# Substitutions in an antibody Fv against a Mutator family transposase

The target was a Mutator family transposase from Methylobacterium durans, possibly just one domain of it. Its site was largely helical and highly charged, with acidic residues near several arginines and a little hydrophobic surface.

Target sequence: MTPATRCSRTIEHLSALTTSDVAHRVVQALDELEDAYPDRSDRVIAMEDVLQTFVRSRAGKERKAPFARFVYVTINRRLSVVR

Starting Fv: VH: DVQLQESGPSLVKPSQTLSLTCSVTGDSITSDEWSWIRKFPGNRLEYMGFVRLSGKAYYNPSLKSRISITRDTSKNQYYLDLNSVTTEDTATYYCANRELSYWGQGTLVTVSA VL: DIVLTQSPATLSVTPGNSVSLSCRASQSVSKYLHWYQQKSHESPRLLIKYASELESGIPSRFSGSGSGTDFTLSINSVETEDFGMYFCQQDETSPYTFGGGTKLEIK

Folding the sequences together gives this model.
């Protein structure tokens, strides 16, 4: 299982939770994804893959939900830093 | 508009810990990743490390056993601790965001007996 | 570690003339090469990011080109405020590294 697939599965699992630590756990999953790719060009590809997977997911399609907004903002912010 | 300001001692004795604070205003420290850079005499720059959005830090391997970068979100500050300094650690220390688009003013730290 | 070699070490120019500064990487850094200016007693200032993207607020006489291992910073019609040190920096591969700098001085 690739790091990008693991990250996407973690984010999907977190979308079903209502605990207050979900935001921290999303950030932690994205940090682990970036740690798996020592070169920036590879991290950008992996991060874009996770974003596209989330866009197509049930959770991602609910764009106005607080969870989806947080994931979109967080991934896009990382892409502006990494990319 | 984001502003960064380094603070800490200007003189540290060999074998001691160099401790610096970066105070961030104009944005929340949790909205970006934050780095420490130093400039040695002779215009050599070194990227020391950065703290991630999660609060986890990444370090230059040349410093990994001696360096710690931490943050305090309630004070909107992040910190550099560099242990066991020698005169070779004499440099101007800068705080900056990870992309290095915002820089502090820099603080000269001299390591001398 | 990726070594960034900047040349020349010093470049003397008469204001109004154009110059190019070179940065060569010991291995590919893709487009993740950035240019900084540092004047005496000031902090570094980001000029160009991602090899060719002009940072907001930087005069259009500055431009960057290159990818992989060979990069160029160009200054069209140098002005008196442009004199100082210029550094390239890569963040493709950890540890992130800087070039040794080019000093731009008045001829």
């Amino acid at each position: 299982m690739t790091p990008a697939t693991r990250c996407s599965r973690t984010i999907e699992h977190l979308s079903a939770l209502t605990t207050s630590d979900v935001a921290h756990r999303v950030v932690q999953a994205l940090d682990e994804l970036e740690d798996a790719y020592p070169d920036r060009s590879d991290r950008v590809i992996a991060m874009e893959d996770v974003l596209q997977t989330f866009v197509r997911s049930r959770a991602g399609k609910e764009r106005k939900a607080p969870f989806a907004r947080f994931v979109y903002v967080t991934i896009n912010r990382r892409l502006s830093v990494v990319r | 508009d984001v502003q960064l300001q380094e603070s800490g001692p200007s003189l540290v004795k060999p074998s001691q810990t160099l401790s610096l604070t970066c105070s961030v205003t104009g944005d929340s420290i949790t909205s970006d990743e934050w780095s420490w850079i130093r400039k040695f005499p002779g215009n050599r720059l070194e990227y020391m490390g950065f703290v991630r959005l999660s609060g986890k830090a990444y370090y230059n391997p040349s410093l990994k056993s001696r360096i710690s970068i931490t943050r305090d979100t309630s004070k909107n500050q992040y910190y550099l601790d560099l242990n066991s300094v020698t005169t070779e650690d004499t440099a101007t220390y800068y705080c900056a965001n990870r992309e290095l688009s915002y820089w502090g003013q820099g603080t000269l730290v001299t390591v001398s007996a | 570690d990726i070594v960034l070699t900047q040349s020349p070490a010093t470049l003397s120019v008469t204001p109004g003339n154009s110059v190019s500064l070179s940065c060569r990487a010991s291995q590919s850094v893709s487009k993740y090469l950035h240019w900084y200016q540092q004047k005496s007693h000031e902090s570094p200032r980001l000029l160009i990011k991602y090899a060719s993207e002009l940072e907001s607020g930087i005069p259009s006489r500055f431009s960057g080109s290159g990818s992989g291992t060979d990069f160029t910073l160009s200054i069209n019609s140098v002005e008196t405020e442009d004199f100082g040190m210029y550094f390239c920096q890569q963040d493709e591969t950890s540890p992130y590294t800087f070039g040794g700098g080019t000093k731009l001085e008045i001829k």

All structures and binding effects were computed, and none was measured. Binder residues carry H: or L: for the heavy or light chain, and target residues have no prefix. Numbering runs sequentially along each chain and follows no antibody scheme.

In the starting model, CDR-H2 faced the target's Asp31, Glu34 and Asp35, while the light chain gathered around Asp39, Arg40 and Ser41. Each mutant was built on the incumbent, the best design so far, and judged against it.

## L:serine 30 to arginine, L:leucine 54 to arginine, L:glutamate 92 to leucine

This triple change was predicted to hurt binding. L:Glu92 had hydrogen-bonded to Ser41 and the backbone of Arg40, whereas the other two positions had no stable contact. The mutant could not be placed reliably, so the cause remained uncertain, and the starting design stayed.

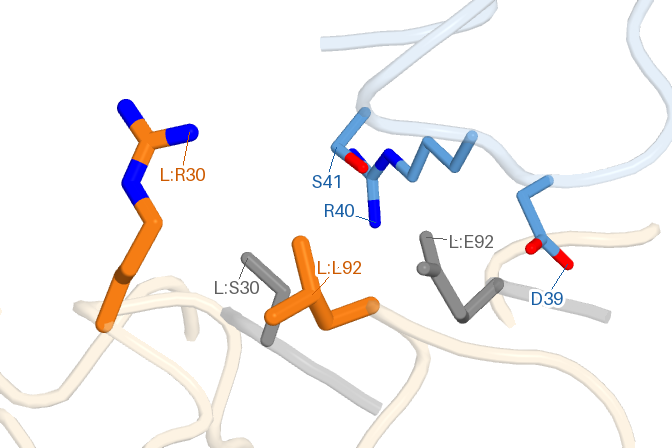
L:glutamate 92 to leucine and L:serine 30 to arginine near Asp39, Arg40 and Ser41, with old side chains gray, new ones orange and target residues blue. Only one of the repeated predictions is pictured each time, with dashes for its possible hydrogen bonds; the discussion ignores those that don't recur across predictions.

## L:glutamate 92 to asparagine, L:threonine 93 to lysine

Provided both substitutions were present, the Fv's hold was expected to loosen. L:Thr93 had hydrogen-bonded to Asp39, and L:Glu92 had put a negative charge near that same acid. Removing the charge and adding a lysine looked complementary on paper, but no dependable complex emerged, and the pair was dropped.

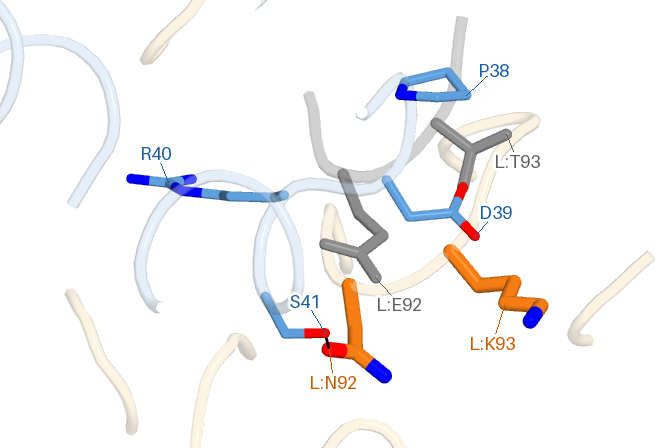
L:glutamate 92 to asparagine and L:threonine 93 to lysine beside Pro38, Asp39, Arg40 and Ser41.

## L:aspartate 91 to glutamine, L:threonine 93 to methionine

This double mutant's modelled binding underperformed the incumbent's. L:Asp91 had lain against Arg40 in a salt bridge, which neutral glutamine cannot form, and methionine lacks the hydroxyl that threonine offered Asp39. Either loss could have mattered, though the mutant's placement was too uncertain to tell.

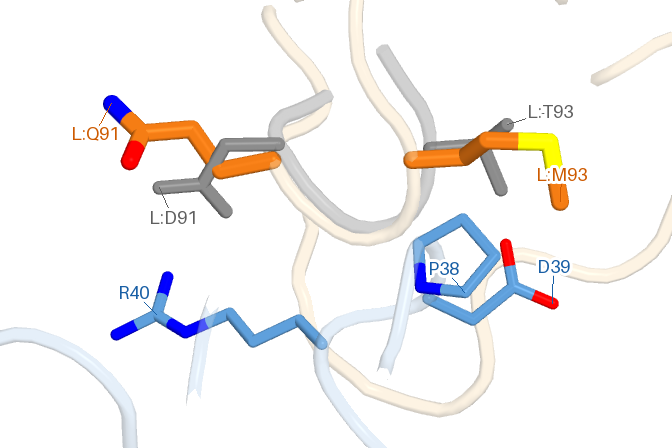
L:aspartate 91 to glutamine and L:threonine 93 to methionine, overlaid on the earlier pose near Pro38, Asp39 and Arg40.

## L:tyrosine 32 to phenylalanine, L:tyrosine 50 to leucine

With these two substitutions installed, the Fv was predicted to be a superior binder, and it became the incumbent. L:Phe32 kept the ring against Arg40 and Ser41 but let go of Arg83. L:Leu50 only grazed Arg40 and Arg83, giving up the tyrosine's hydrogen bonds to Arg40 and the Ser80 backbone.

Elsewhere, L:Glu92 settled against Asp39 and H:Glu33 escaped the like charge of Asp31, while H:Ser31 lost its hydrogen bond to Arg77 and H:Arg98 its salt bridge to Glu34. With so much lost, the contacts did not readily explain the gain.

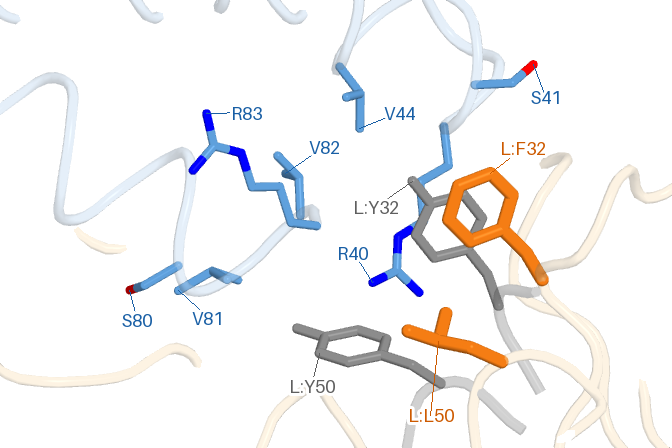
L:tyrosine 32 to phenylalanine and L:tyrosine 50 to leucine near Arg40, Ser41, Ser80 and Arg83.

## H:serine 31 to asparagine, H:tyrosine 58 to glutamate, L:glutamate 92 to asparagine

Under these three substitutions, the computed interaction was strongly favoured, and all were carried forward. H:Tyr58 had made no lasting contact, but H:Glu58 formed a salt bridge with Arg43, despite lying near Glu34. L:Asn92 kept hydrogen bonds to Arg40 and Ser41 without presenting an acid to Asp39. H:Asn31, like the serine, only brushed Arg77, while H:Arg52 and H:Lys56 gained contacts with Asp31. Better charge matching was the likely benefit, though no substitution was tested alone.

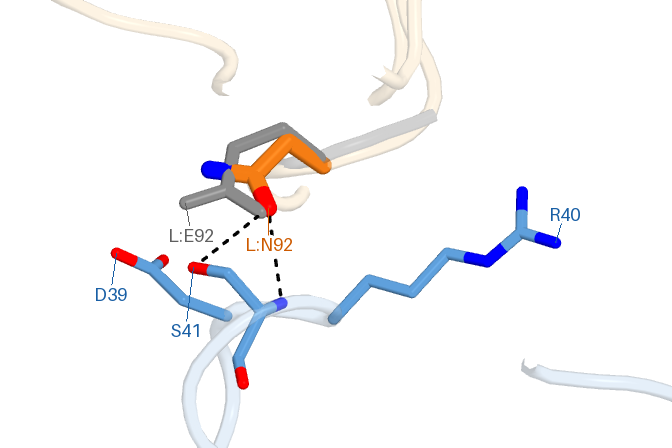
L:glutamate 92 to asparagine beside Asp39, Arg40 and Ser41.

## H:leucine 53 to phenylalanine

The H:leucine 53 to phenylalanine change helped predicted binding and joined the incumbent. Leucine had rested on Arg77 and Arg78. The ring kept both and reached Val81, against which H:Glu99 now also packed. A broader, flat side chain probably covered more of the nonpolar surface offered by the valine and the arginine stems.

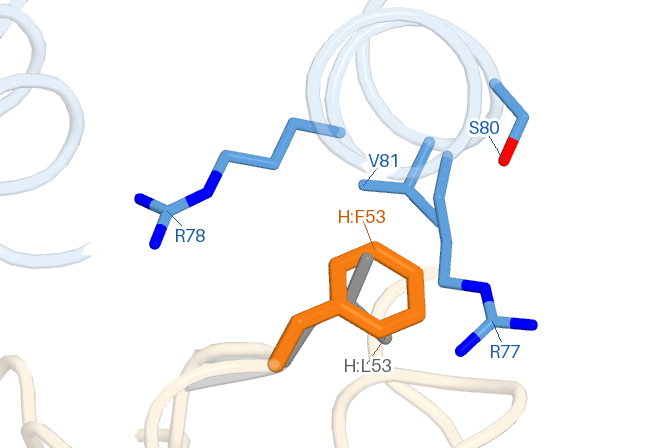
H:leucine 53 to phenylalanine among Arg77, Arg78, Ser80 and Val81.

## H:aspartate 32 to leucine, L:asparagine 92 to glycine

With both substitutions present, the Fv's grip was expected to stay about the same, and the incumbent stood. H:Leu32 lost the aspartate's glancing contact with Val81. L:Gly92 gave up the hydrogen bonds to Ser41 but retained the one between its backbone and that of Arg40, suggesting that the main chain did the more important work there.

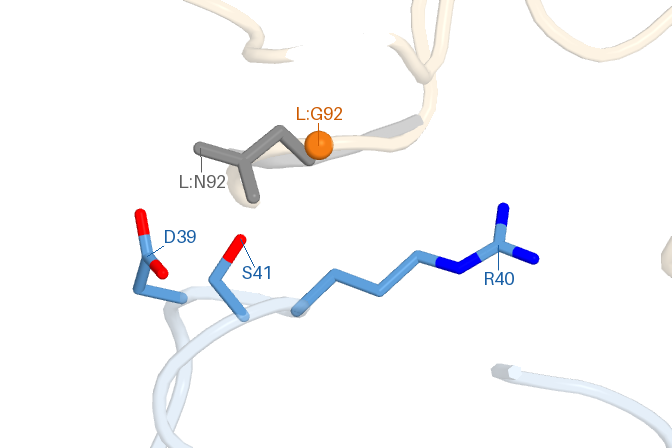
L:asparagine 92 to glycine beside Asp39, Arg40 and Ser41.

## H:arginine 98 to methionine, L:phenylalanine 32 to tyrosine, L:aspartate 91 to serine

This triple mutant's predicted binding fell far below the incumbent's. L:Phe32 and L:Asp91 had both pressed against Arg40, and H:Arg98 had sat near Arg43. Serine could not replace the aspartate's salt bridge, but without a trustworthy model of the complex, the blame could not be divided.

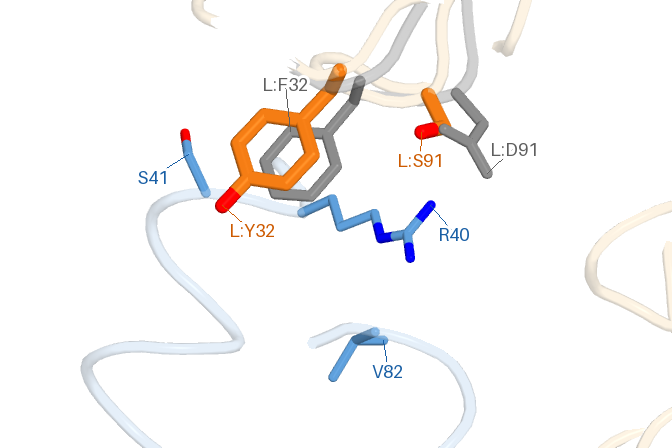
L:phenylalanine 32 to tyrosine and L:aspartate 91 to serine, overlaid on the earlier pose near Arg40, Ser41 and Val82.

## H:arginine 52 to tryptophan, H:phenylalanine 53 to tyrosine, H:glutamate 99 to arginine

With these three installed, the Fv was modelled as a far inferior binder, with no settled placement. H:Arg52 had formed salt bridges with Asp31, Glu34 and Asp35, which tryptophan cannot do. Arginine at H:99 reversed a charge that had paired with Arg40, and tyrosine added a hydroxyl to the ring by Val81. The charge changes were the likelier culprits.

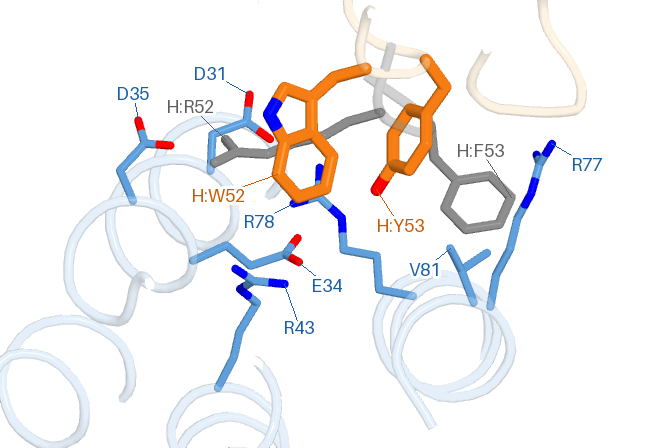
H:arginine 52 to tryptophan and H:phenylalanine 53 to tyrosine near Asp31, Glu34, Asp35, Arg78 and Val81.

## H:serine 54 to aspartate, H:glutamate 58 to isoleucine, L:phenylalanine 32 to tyrosine

In this triple mutant, the computed interaction was strongly disfavoured. H:Asp54 lost the serine's hydrogen bond to Asp31, plausibly through repulsion between acids, and H:Arg52 lost its bonds to Asp31 too. H:Ile58 gave up the salt bridge to Arg43. L:Tyr32 still lay against Arg40 and Ser41, so the visible damage was on the heavy chain.

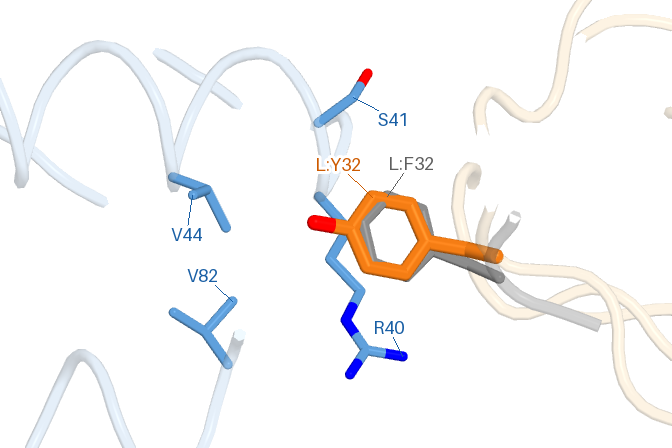
L:phenylalanine 32 to tyrosine near Arg40, Ser41, Val44 and Val82.

## L:asparagine 92 to tyrosine

The L:asparagine 92 to tyrosine change was predicted to hurt binding badly. Asparagine had hydrogen-bonded to Arg40 and Ser41, and the mutant found no convincing fit. Since glycine had been tolerated, bulk seemed the problem: a large ring might keep the loop's backbone from approaching Arg40.

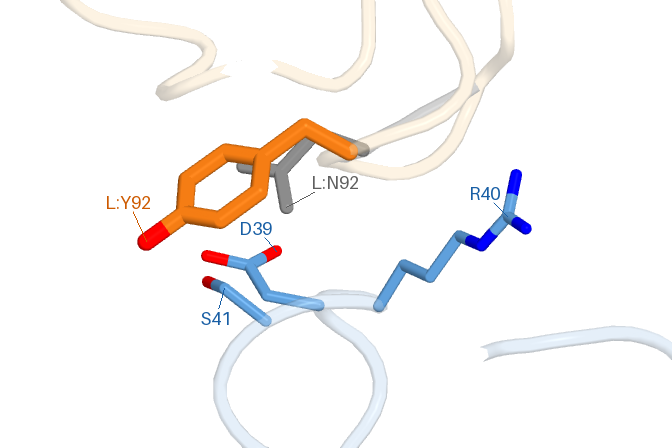
L:asparagine 92 to tyrosine, overlaid on the earlier pose beside Asp39, Arg40 and Ser41.

## H:arginine 98 to isoleucine

Once H:arginine 98 to isoleucine was present, the Fv's hold was expected to loosen sharply, and its position became uncertain. The contacts did not explain this, since the arginine's only notable relation to the target was its nearness to the like-charged Arg43. It may have supported the shape of CDR-H3 or balanced nearby acids.

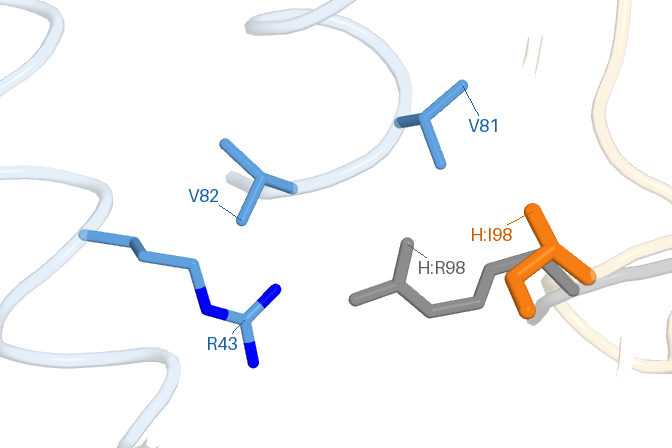
H:arginine 98 to isoleucine near Arg43, Val81 and Val82.

## H:phenylalanine 53 to leucine, H:arginine 98 to leucine, L:phenylalanine 32 to isoleucine

This triple mutant's computed binding greatly underperformed the incumbent's, and no reliable complex was obtained. It undid the helpful ring at H:53, again put a hydrophobic residue at H:98, and removed the ring lying on Arg40 and Ser41. All three could have contributed.

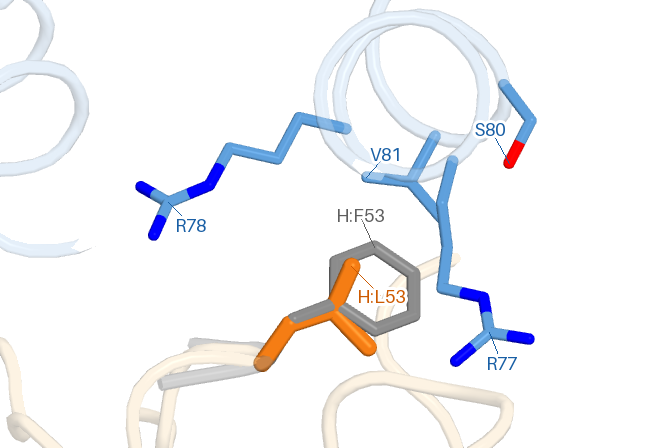
H:phenylalanine 53 to leucine, overlaid on the earlier pose among Arg77, Arg78, Ser80 and Val81.

## H:glutamate 99 to aspartate, L:phenylalanine 32 to asparagine, L:leucine 50 to glutamine

With these substitutions installed, the Fv was predicted to be a much poorer binder. None of the new residues held a stable contact. The shorter H:Asp99 reached neither Arg40 nor Val81, L:Asn32 lost the packing on Arg40 and Ser41, and L:Gln50 lost even leucine's light touch. Shorter or more polar side chains apparently covered this surface poorly.

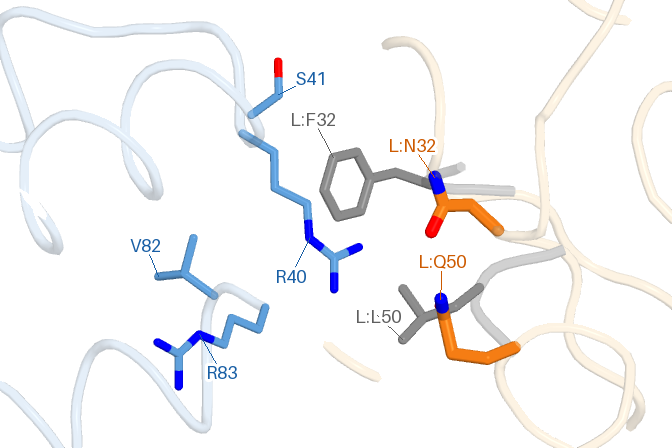
L:phenylalanine 32 to asparagine and L:leucine 50 to glutamine near Arg40, Ser41, Val82 and Arg83.

## L:phenylalanine 32 to leucine

Under L:phenylalanine 32 to leucine, the modelled interaction was heavily disfavoured. Leucine still touched Arg40 and Ser41, although H:Arg98 now lay near the like charge of Arg40. The contacts changed little for so large a loss. Perhaps a flat aromatic face supported Arg40 in a way that a branched side chain could not.

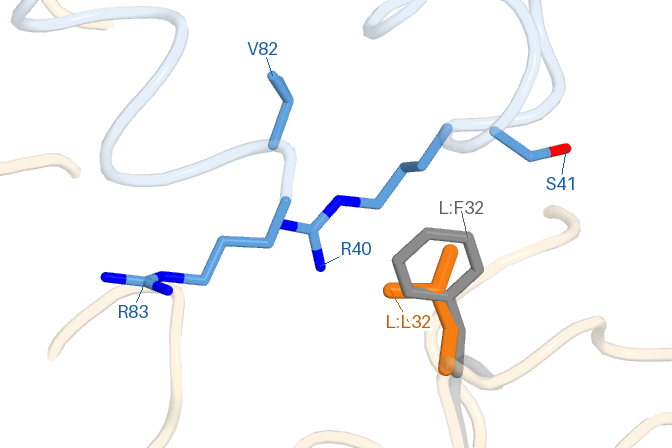
L:phenylalanine 32 to leucine near Arg40, Ser41, Val82 and Arg83.

## H:arginine 52 to valine

The H:arginine 52 to valine change severely hurt predicted binding and left the complex ill defined. Short, neutral valine could replace none of the salt bridges to Asp31, Glu34 and Asp35. Made alone, this substitution argued that the arginine anchored the heavy chain on the acidic patch.

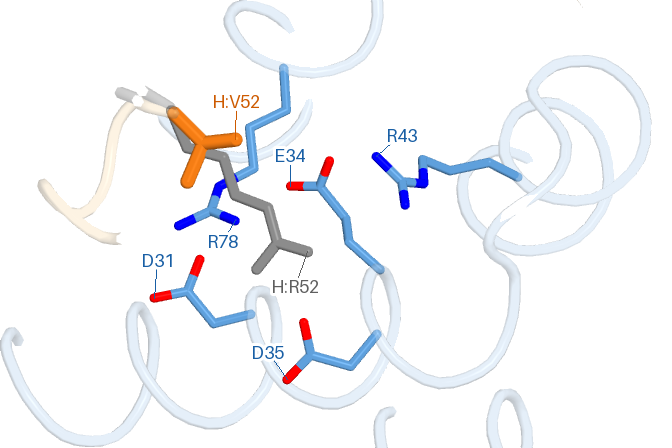
H:arginine 52 to valine, overlaid on the earlier pose near Asp31, Glu34, Asp35, Arg43 and Arg78.

## H:threonine 30 to arginine, L:serine 30 to glycine, L:phenylalanine 32 to valine

Provided all three were present, the Fv's hold was expected to weaken greatly. H:Arg30 lost the threonine's backbone hydrogen bond to Arg77, L:Gly30 lost a faint contact with Ser41, and L:Val32 reached only Arg40. The Fv shifted, pairing H:Glu33 with Arg43 but breaking the bonds between H:Arg52 and Asp31. The new contacts apparently did not repay the losses.

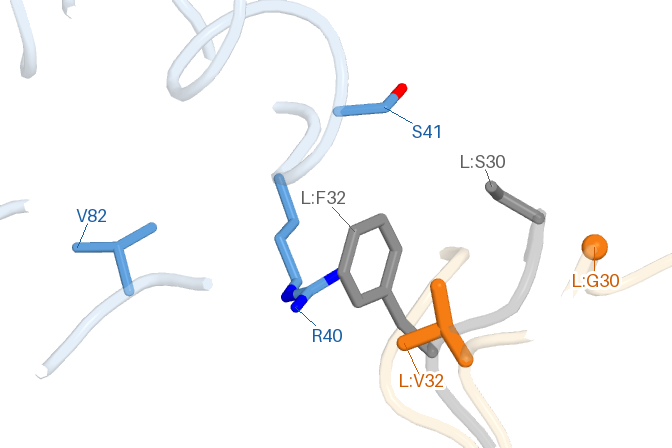
L:phenylalanine 32 to valine and L:serine 30 to glycine near Arg40, Ser41 and Val82.

## H:glutamate 99 to threonine

The H:glutamate 99 to threonine mutant roughly paralleled the incumbent in predicted binding and was not adopted. Threonine kept the packing against Val81 but lost the salt bridge to Arg40. That bridge seemed dispensable, perhaps because L:Asp91 already paired with the same arginine.

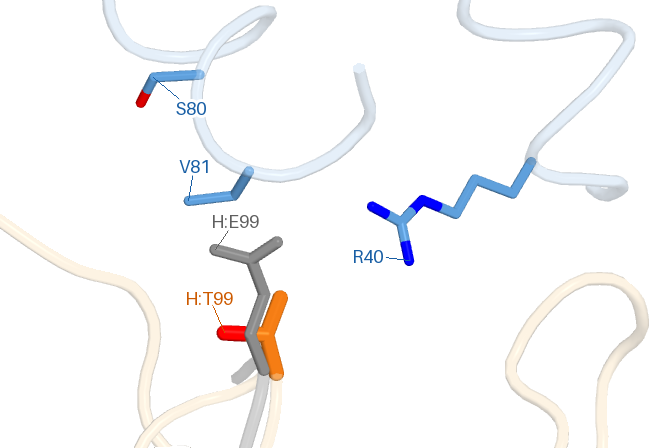
H:glutamate 99 to threonine near Arg40, Ser80 and Val81.

## The resulting design and what the target wanted

The best design was the incumbent established by H:leucine 53 to phenylalanine, which also carried H:Asn31, H:Glu58, L:Phe32, L:Leu50 and L:Asn92. Its predicted binding was far better than the starting Fv's, and its interface was modelled with confidence.

Final Fv: VH: DVQLQESGPSLVKPSQTLSLTCSVTGDSITNDEWSWIRKFPGNRLEYMGFVRFSGKAEYNPSLKSRISITRDTSKNQYYLDLNSVTTEDTATYYCANRELSYWGQGTLVTVSA VL: DIVLTQSPATLSVTPGNSVSLSCRASQSVSKFLHWYQQKSHESPRLLIKLASELESGIPSRFSGSGSGTDFTLSINSVETEDFGMYFCQQDNTSPYTFGGGTKLEIK

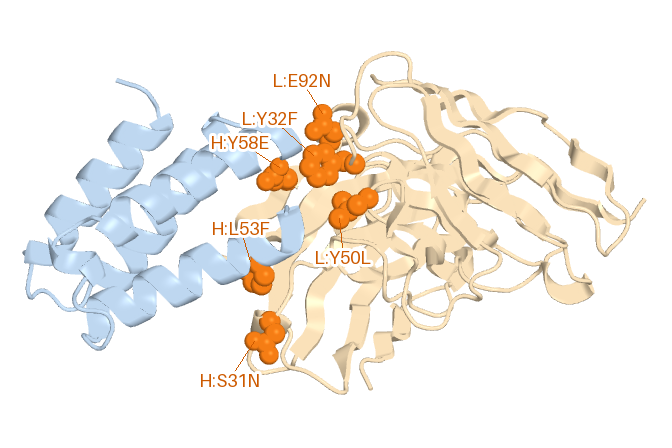
The whole final complex, with the target pale blue, the binder pale orange and side chains that differ from the start as orange spheres.

On the heavy chain, the predictions favoured arginine at H:52 facing Asp31, Glu34 and Asp35, supported by H:Ser54 and H:Lys56, and phenylalanine at H:53 across Arg77, Arg78 and Val81. They also favoured keeping H:Arg98, for unclear reasons. On the light chain, they favoured an aromatic ring at L:32 against Arg40, and a compact residue at L:92 whose backbone could bond to that arginine. Acids at H:58 and L:91, paired with Arg43 and Arg40 respectively, and L:Thr93 beside Asp39 also looked useful, though these positions were only changed in combination.

The changes to avoid, by the same predictions, were aliphatic replacements at H:52, H:98 or L:32, a bulky ring at L:92, and probably an acid at H:54. There was more latitude at H:99, where threonine served about as well as glutamate.